The target is a carrier domain-containing protein from an unclassified Richelia, possibly a single domain of it.

Target sequence: MFHLDKNKKSQYNNQLNSFSRYSRPSLSNSYAAPTNDLEKQITEIWQEVLGIAEIGIYDNFYELGGDSLSATRLVSRLRTKFPVDLPLRELLSEAMIPAKQAEMLEQILLSKIEELSEEEVAVLLFSSDQNN

Starting binder sequence: SDDEAEELFEKAFERMYEIFLEKVENPYEKVADAFMKKVYRVAKREFKKLLKTKGPEEAAEILIEAAERAYDLYKRLLSGQ

In silico complex, binder last:
Amino acid sequence: MFHLDKNKKSQYNNQLNSFSRYSRPSLSNSYAAPTNDLEKQITEIWQEVLGIAEIGIYDNFYELGGDSLSATRLVSRLRTKFPVDLPLRELLSEAMIPAKQAEMLEQILLSKIEELSEEEVAVLLFSSDQNN
Amino acid sequence: SDDEAEELFEKAFERMYEIFLEKVENPYEKVADAFMKKVYRVAKREFKKLLKTKGPEEAAEILIEAAERAYDLYKRLLSGQ
């Protein structure tokens, strides 16, 4: 009895920890590939969190098999990846679709670009020359 | 002349922007445009500074060579690095 349960638990844990990818399930919407670099980065995070090989930009997180725990992991990964504090309430209530997350990040990134120092840009792009 | 230097700057920046877009591949247009607008303002100012110590063609090459560093900075902004 309990030996079989141990093997089953071990196999289950290995699948969850192995970072293997499952095929995209049938959804209410058609697959739509990422159309830009922001959408690509977001869908890659979804793939890592959900273990699904292909994530469309209009896919719903919960229709893909997401739950409260994986939603928390998704938010944590997005906050680690992107340079701004994501608004948790709005993200969890309205933006569990990659395209909507991209739109939210667009506005935040536009603000970060506005705050980027022109002096820093000048140094990073033009001040690498050696003295001669 | 001032007109010739401004025309050279615009051509050099256009080339810089082309190289940036080639590397970004599938840009999120609003974010990429906002970033490159800031880069334009800085590059215009730096070009004027470079003209004080370098010839116009060398100053233009320095702008074009900065394209890869602009892409690196853009990627860092998107990734939070």

Nothing here is measured: the structures are predictions, and each effect reflects how a calculation rates the modelled interface.

## Variant 1

In a binder loop, tyrosine 28 changes to leucine, and the calculation is indifferent. The tyrosine lies against the target's Asn36, Leu38 and Glu106, whereas leucine keeps only Leu38. Binder Leu78 gains target Leu109, perhaps offsetting the loss. The starting design remains the current lead.

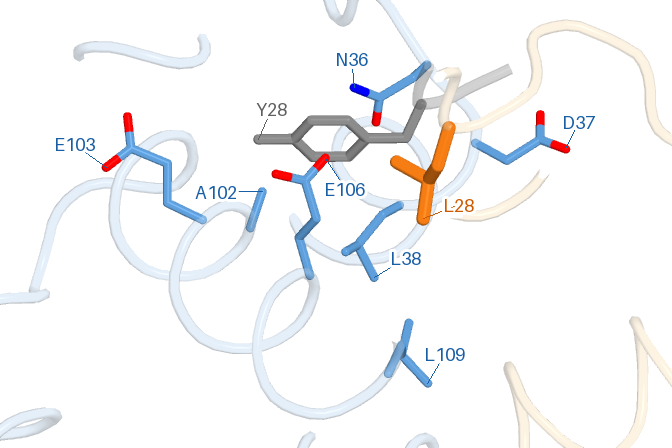
Tyrosine 28 to leucine near target Asn36, Leu38 and Glu106, with the old side chain gray, the new one orange and target residues blue. Only one of the repeated predictions is pictured each time, with dashes for its possible hydrogen bonds; the description keeps to bonds found in a majority of the models.

## Variant 2

Asparagine 26 to phenylalanine, lysine 30 to glutamate and arginine 69 to lysine are together neither favored nor disfavored. Phe26 gives up target Asn36 and a backbone hydrogen bond with Asp37. Glu30 puts negative charge near target Glu106, and Lys69 touches target Leu125 without arginine's bond to its backbone. These apparent losses do not explain the tie, and none of the substitutions is kept.

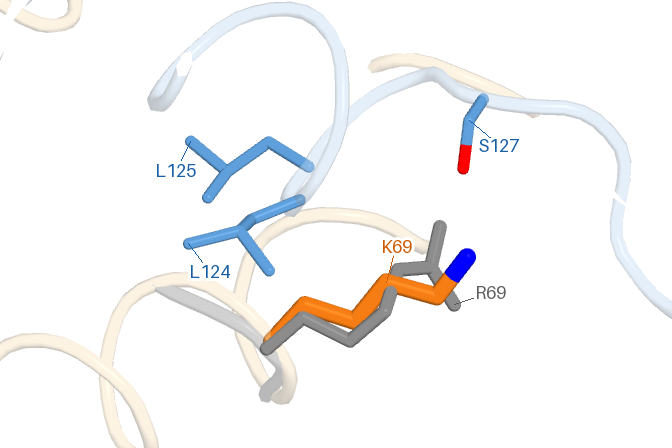
Arginine 69 to lysine near target Leu124, Leu125 and Ser127, with the old binder overlaid on the new pose.

## Variant 3

Tyrosine 28 to tryptophan, alanine 34 to valine and tyrosine 74 to asparagine leave the prediction about level. Trp28 trades the target's polar Asn36 and Glu106 for hydrophobic Phe82 and Leu109, while Val34 moves from target Ile113 to Leu110. Position 74 has no consistent contact either way. New nonpolar packing may balance binder Asn26 losing its bond with target Asp37. The current lead stands.

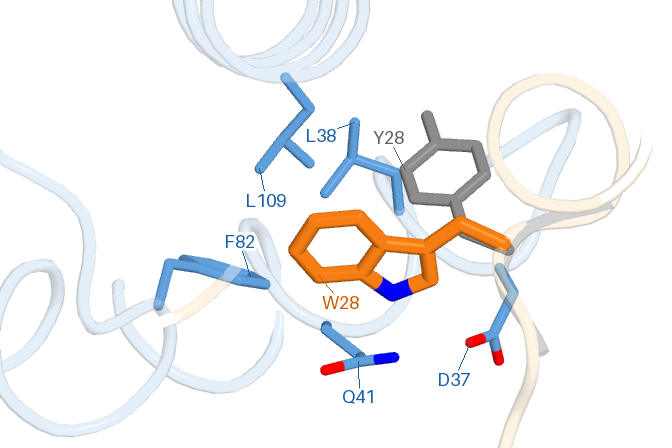
Tyrosine 28 to tryptophan near target Leu38, Phe82 and Leu109, with the old binder overlaid on the new pose.

## Variant 4

Tyrosine 28 to asparagine is strongly favored by the calculation. Asn28 retains the ring's contacts with target Asn36, Leu38 and Glu106, adds a hydrogen bond to Glu106, and bonds to Asp37 through its own backbone. Nearby, binder Lys30 forms a salt bridge with Glu106 and binder Asn26 bonds to the backbone of target Thr35. A compact amide seems to suit this acidic patch, allowing a polar network that the larger side chains do not. This variant becomes the current lead.

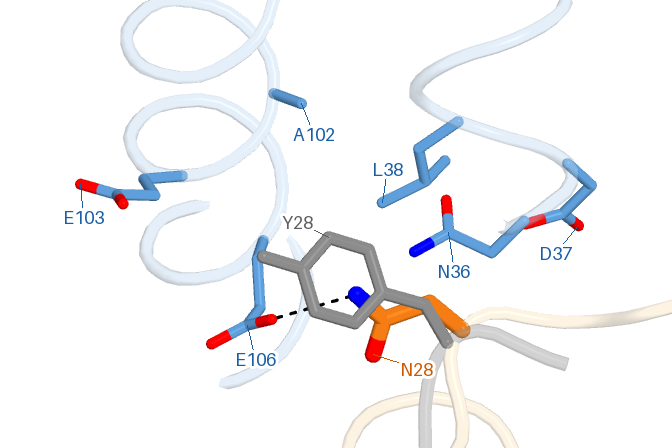
Tyrosine 28 to asparagine among target Asn36, Asp37, Leu38 and Glu106.

## Variant 5

Leucine 77 to valine, in the binder's third helix, makes no appreciable difference to the calculation. Leucine rests on target Lys112 and Leu116, and the shorter valine on Ile113 instead. One nonpolar contact appears about as good as the other, and the current lead keeps leucine.

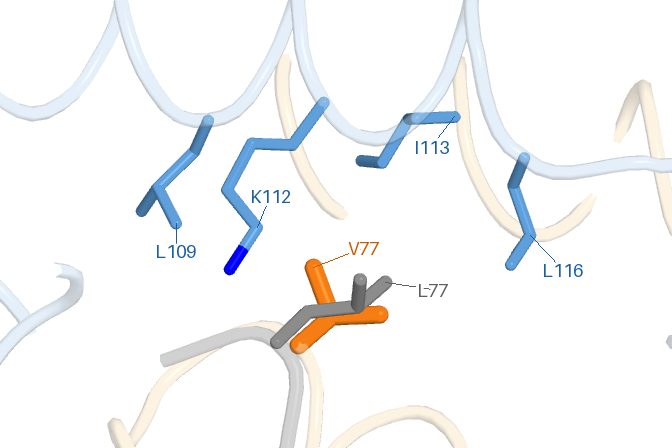
Leucine 77 to valine beside target Lys112, Ile113 and Leu116.

## Variant 6

With valine 39 changed to isoleucine in the binder's second helix, the prediction holds steady. Both side chains meet target Leu125, so the added carbon finds no new partner, and binder Val42 loses target Phe126. Valine stays.

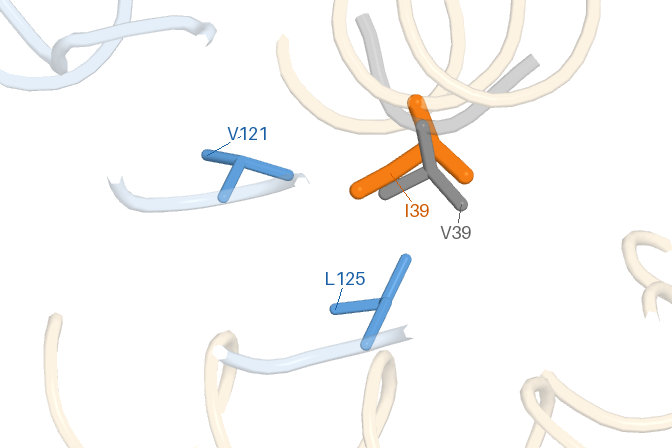
Valine 39 to isoleucine near target Val121 and Leu125.

## Variant 7

Serine 79 to histidine is favored by the calculation. At the end of the binder's third helix, serine only grazes target Lys81, Phe82 and Pro83. Histidine settles against Lys81 and Phe82 and hydrogen-bonds to target Gln41 and the Lys81 backbone. Its longer reach and polar ring probably suit a site offering both packing and bonding partners. The variant takes over as the current lead.

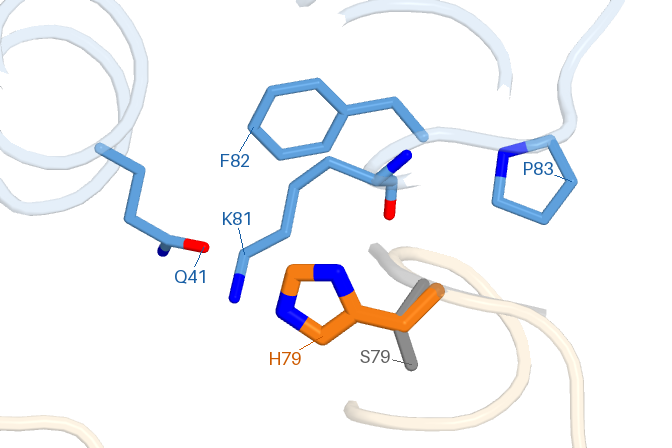
Serine 79 to histidine near target Gln41, Lys81, Phe82 and Pro83.

## Variant 8

The calculation disfavors asparagine 26 to proline, alanine 34 to tryptophan and leucine 78 to isoleucine as a set. Pro26 keeps the bond with target Asp37 and touches Lys40, but loses the bond to Thr35. Ile78 lets go of target Leu38. Trp34 adds target Leu110 and a hydrogen bond to Glu114, yet binder Leu73 leaves target Val121. The losses may outweigh the gains, though no single cause is isolated. All three are dropped.

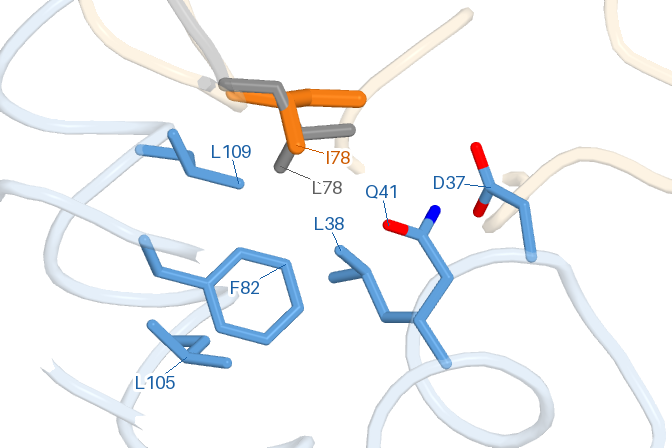
Leucine 78 to isoleucine near target Leu38, Phe82 and Leu109.

## Variant 9

Glutamine 81 to asparagine, at the binder's C-terminus, is neutral in the calculation. Neither amide holds a lasting contact with the target, so shortening it presumably matters little. The current lead is unchanged.

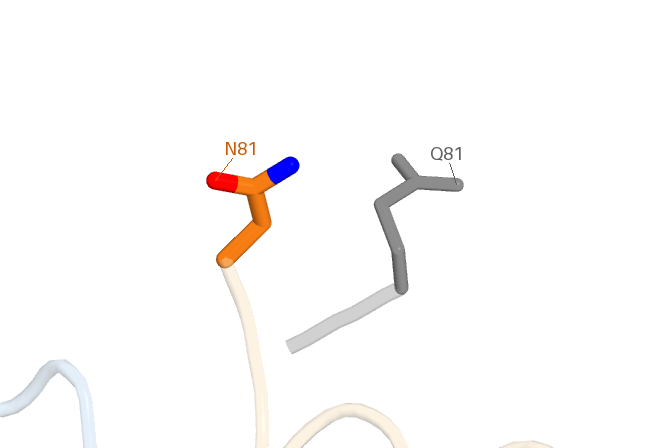
Glutamine 81 to asparagine, with the old binder overlaid on the new pose and no target residue close enough to draw.

## Variant 10

Phenylalanine 35 to leucine, glutamate 46 to isoleucine and leucine 77 to valine are jointly favored. Leu35 preserves the contact with target Ile113. Ile46 replaces a charge beside target Phe126 with a hydrophobic side chain and also reaches Asn131. Val77 shifts onto Ile113, and its backbone bonds to target Lys112. Binder Leu50 and Ile62 gain target Gln130, and Ile62 also gains Phe126, while binder Ala66 and Ala70 lose target Leu125.

A more nonpolar setting for Phe126 is a plausible explanation. Val77 alone was neutral earlier, but the credit cannot be divided further. All three enter the current lead.

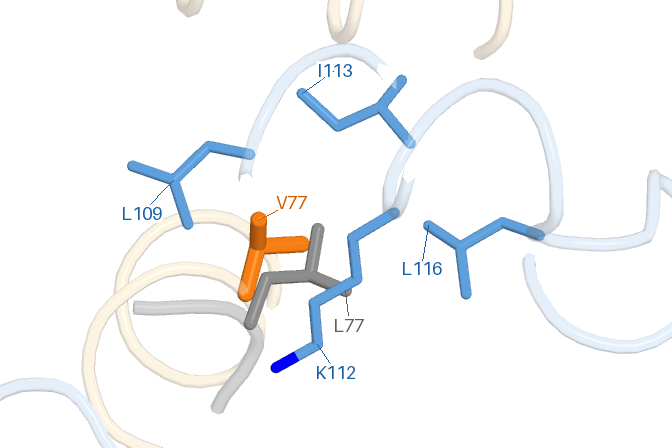
Leucine 77 to valine near target Leu109, Lys112, Ile113 and Leu116.

## Variant 11

Combining leucine 35 to tyrosine, leucine 50 to arginine and leucine 73 to valine is disfavored. Tyr35 still meets target Ile113, Arg50 exchanges target Gln130 for a salt bridge with Asp129, and Val73 slips from target Val121 to Leu124 and Leu125. Binder Leu63 also loses target Phe126. The new charge pair apparently cannot make up for the rearranged packing, and the current lead is retained.

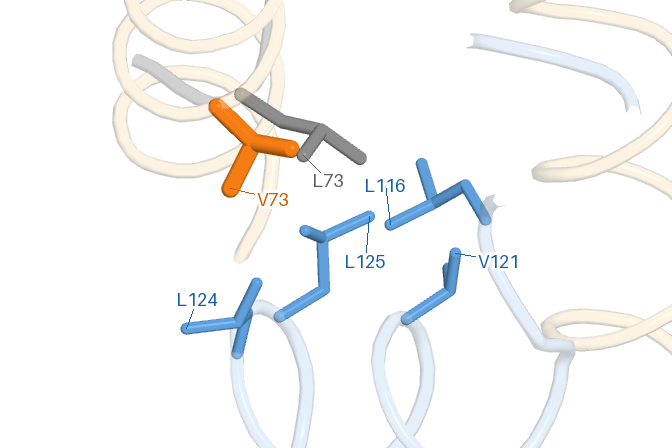
Leucine 73 to valine near target Val121, Leu124 and Leu125.

## Variant 12

Leucine 73 to asparagine is strongly disfavored by the calculation. Leucine sits on target Val121, whereas asparagine touches Leu124 and makes no hydrogen bond to the target. Farther along, binder Ile46, Leu50 and Ile62 lose target Asn131, Gln130 and Phe126, respectively. An amide among these hydrophobic residues likely sheds water without compensation and loosens the neighboring packing. Leu73 stays.

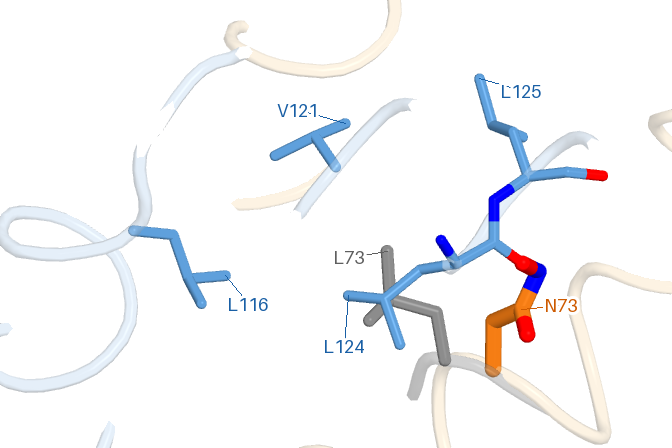
Leucine 73 to asparagine among target Leu116, Val121, Leu124 and Leu125.

## Variant 13

For isoleucine 62 to tyrosine, in the binder's third helix, the calculation shows no real preference. Tyrosine keeps target Phe126, but both it and binder Leu50 lose target Gln130. This suggests that the Gln130 contacts contribute little. The substitution is not adopted.

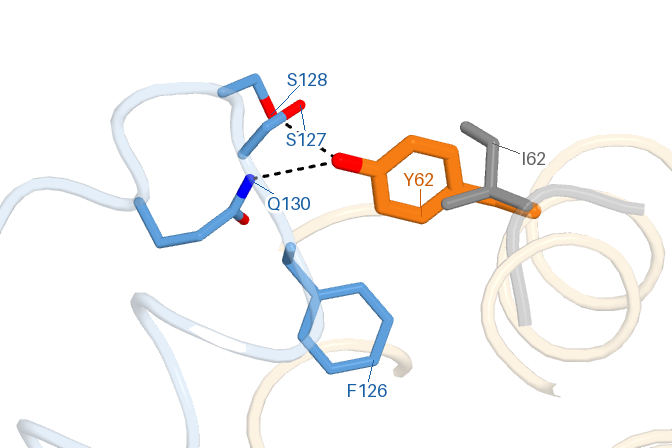
Isoleucine 62 to tyrosine near target Phe126 and Gln130.

## Variant 14

Alanine 43 to glutamate, leucine 78 to methionine and glycine 80 to glutamate are disfavored in combination. Glu43 presses a charge against target Phe126, which alanine only brushes. Met78 keeps target Leu38 but loses Leu109, and Glu80 hardly reaches the target. Binder Arg69 and His79 lose their bonds to the backbones of target Leu125 and Lys81. Any of these changes could contribute, and the current lead holds.

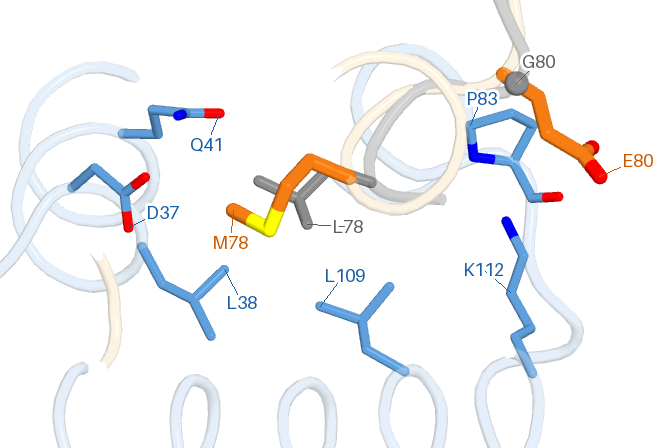
Leucine 78 to methionine and glycine 80 to glutamate near target Leu38, Pro83, Leu109 and Lys112.

## Variant 15

The calculation strongly disfavors a variant with asparagine 28 to leucine, alanine 43 to phenylalanine and leucine 78 to tyrosine. Leu28 lacks the hydrogen bonds to target Asp37 and Glu106, and the bonds of binder Asn26 to Thr35 and Lys30 to Glu106 disappear too. Phe43 gains packing on target Leu125 and Phe126, while Tyr78 trades target Leu38 for bonds to Asp37 and Gln41. Dismantling the loop's polar network is a likely cause, though it is not isolated here. The variant is set aside.

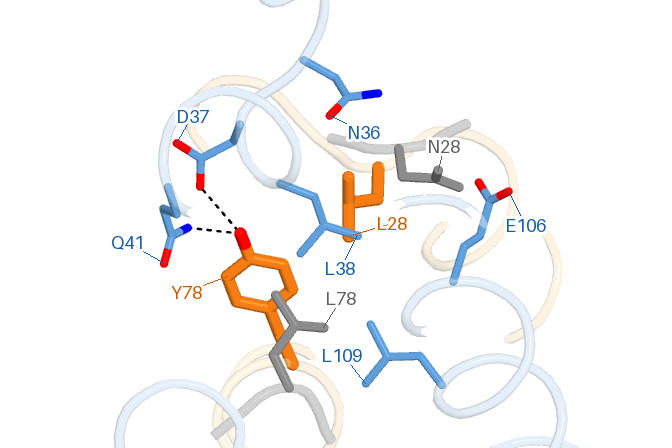
Leucine 78 to tyrosine and asparagine 28 to leucine near target Asp37, Leu38, Gln41 and Glu106.

## Variant 16

Taken together, lysine 49 to leucine, arginine 69 to lysine and leucine 73 to phenylalanine are disfavored. Leu49 loses a marginal contact with target Asn131, and Lys69 bonds to the backbone of target Ser127 instead of Leu125. Phe73 adds target Leu116 and Leu124 to Val121, yet binder contacts with target Gln130 and Asn131 fall away. The ring may be too bulky, but the contacts do not settle the cause. Nothing carries forward.

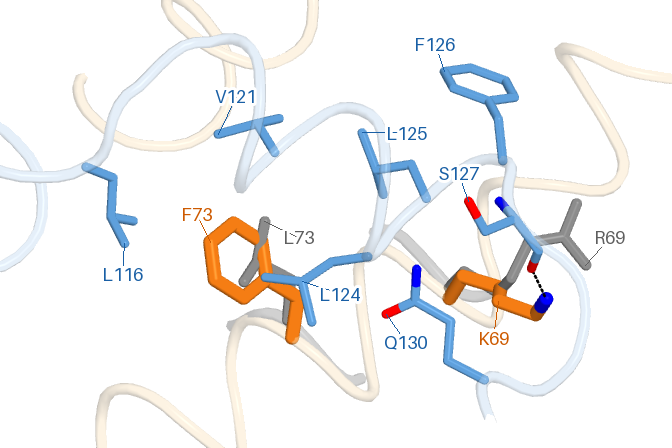
Arginine 69 to lysine and leucine 73 to phenylalanine near target Leu116, Val121, Leu124, Leu125 and Ser127.

## Variant 17

Asparagine 28 to serine, valine 42 to leucine and isoleucine 62 to valine form a set that the calculation disfavors. Ser28 still bonds to target Glu106 but loses Asp37 and Leu38. Leu42 adds target Phe126, and Val62 keeps Phe126 while losing Gln130. Binder Lys30 loses its salt bridge, and binder Lys38 its bond to the backbone of target Ile113. Serine may be too short to sustain the loop network, although the other substitutions could share responsibility. The current lead remains.

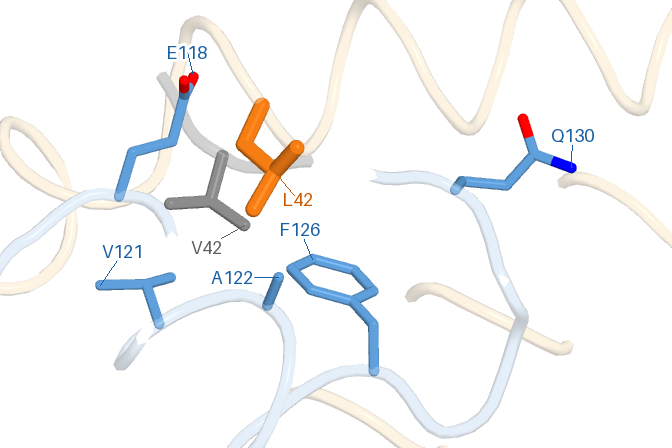
Valine 42 to leucine near target Glu118, Val121, Ala122 and Phe126.

## What the predictions favor

Variant 10 is the best design overall, strongly favored over the start and with a confidently predicted interface. It carries Asn28, Leu35, Ile46, Val77 and His79.

Final binder sequence: SDDEAEELFEKAFERMYEIFLEKVENPNEKVADALMKKVYRVAKRIFKKLLKTKGPEEAAEILIEAAERAYDLYKRVLHGQ

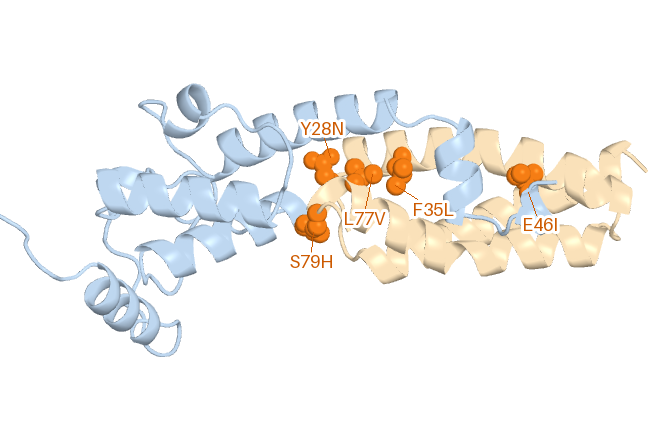
The final complex, with the target pale blue, the binder pale orange and side chains that differ from the start as orange spheres.

Near target Thr35, Asp37 and Glu106, the predictions favor a polar binder loop, with asparagine at 28 supported by Asn26 and Lys30. They also favor histidine at binder position 79, reaching target Gln41 and Lys81. Binder Lys38 bonds to the target backbone at Ile113, Glu114 and Leu116, and binder Arg41 and Arg45 pair with target Glu118, although these three are never varied.

The rest of the modelled interface is mainly hydrophobic. Binder Leu73 covers target Val121, Leu78 covers Leu38 and Leu109, Leu35 and Val77 meet Ile113, and Ile46, Ile62 and Leu63 surround Phe126. Binder positions 39, 62 and 77 tolerate the alternative side chains tried singly.

The clearest thing to avoid is a polar residue such as asparagine at binder position 73. Other replacements of Leu73, Leu78 or Asn28 are also disfavored, though only in combinations. Extra bulk or an added contact does not by itself improve predicted binding.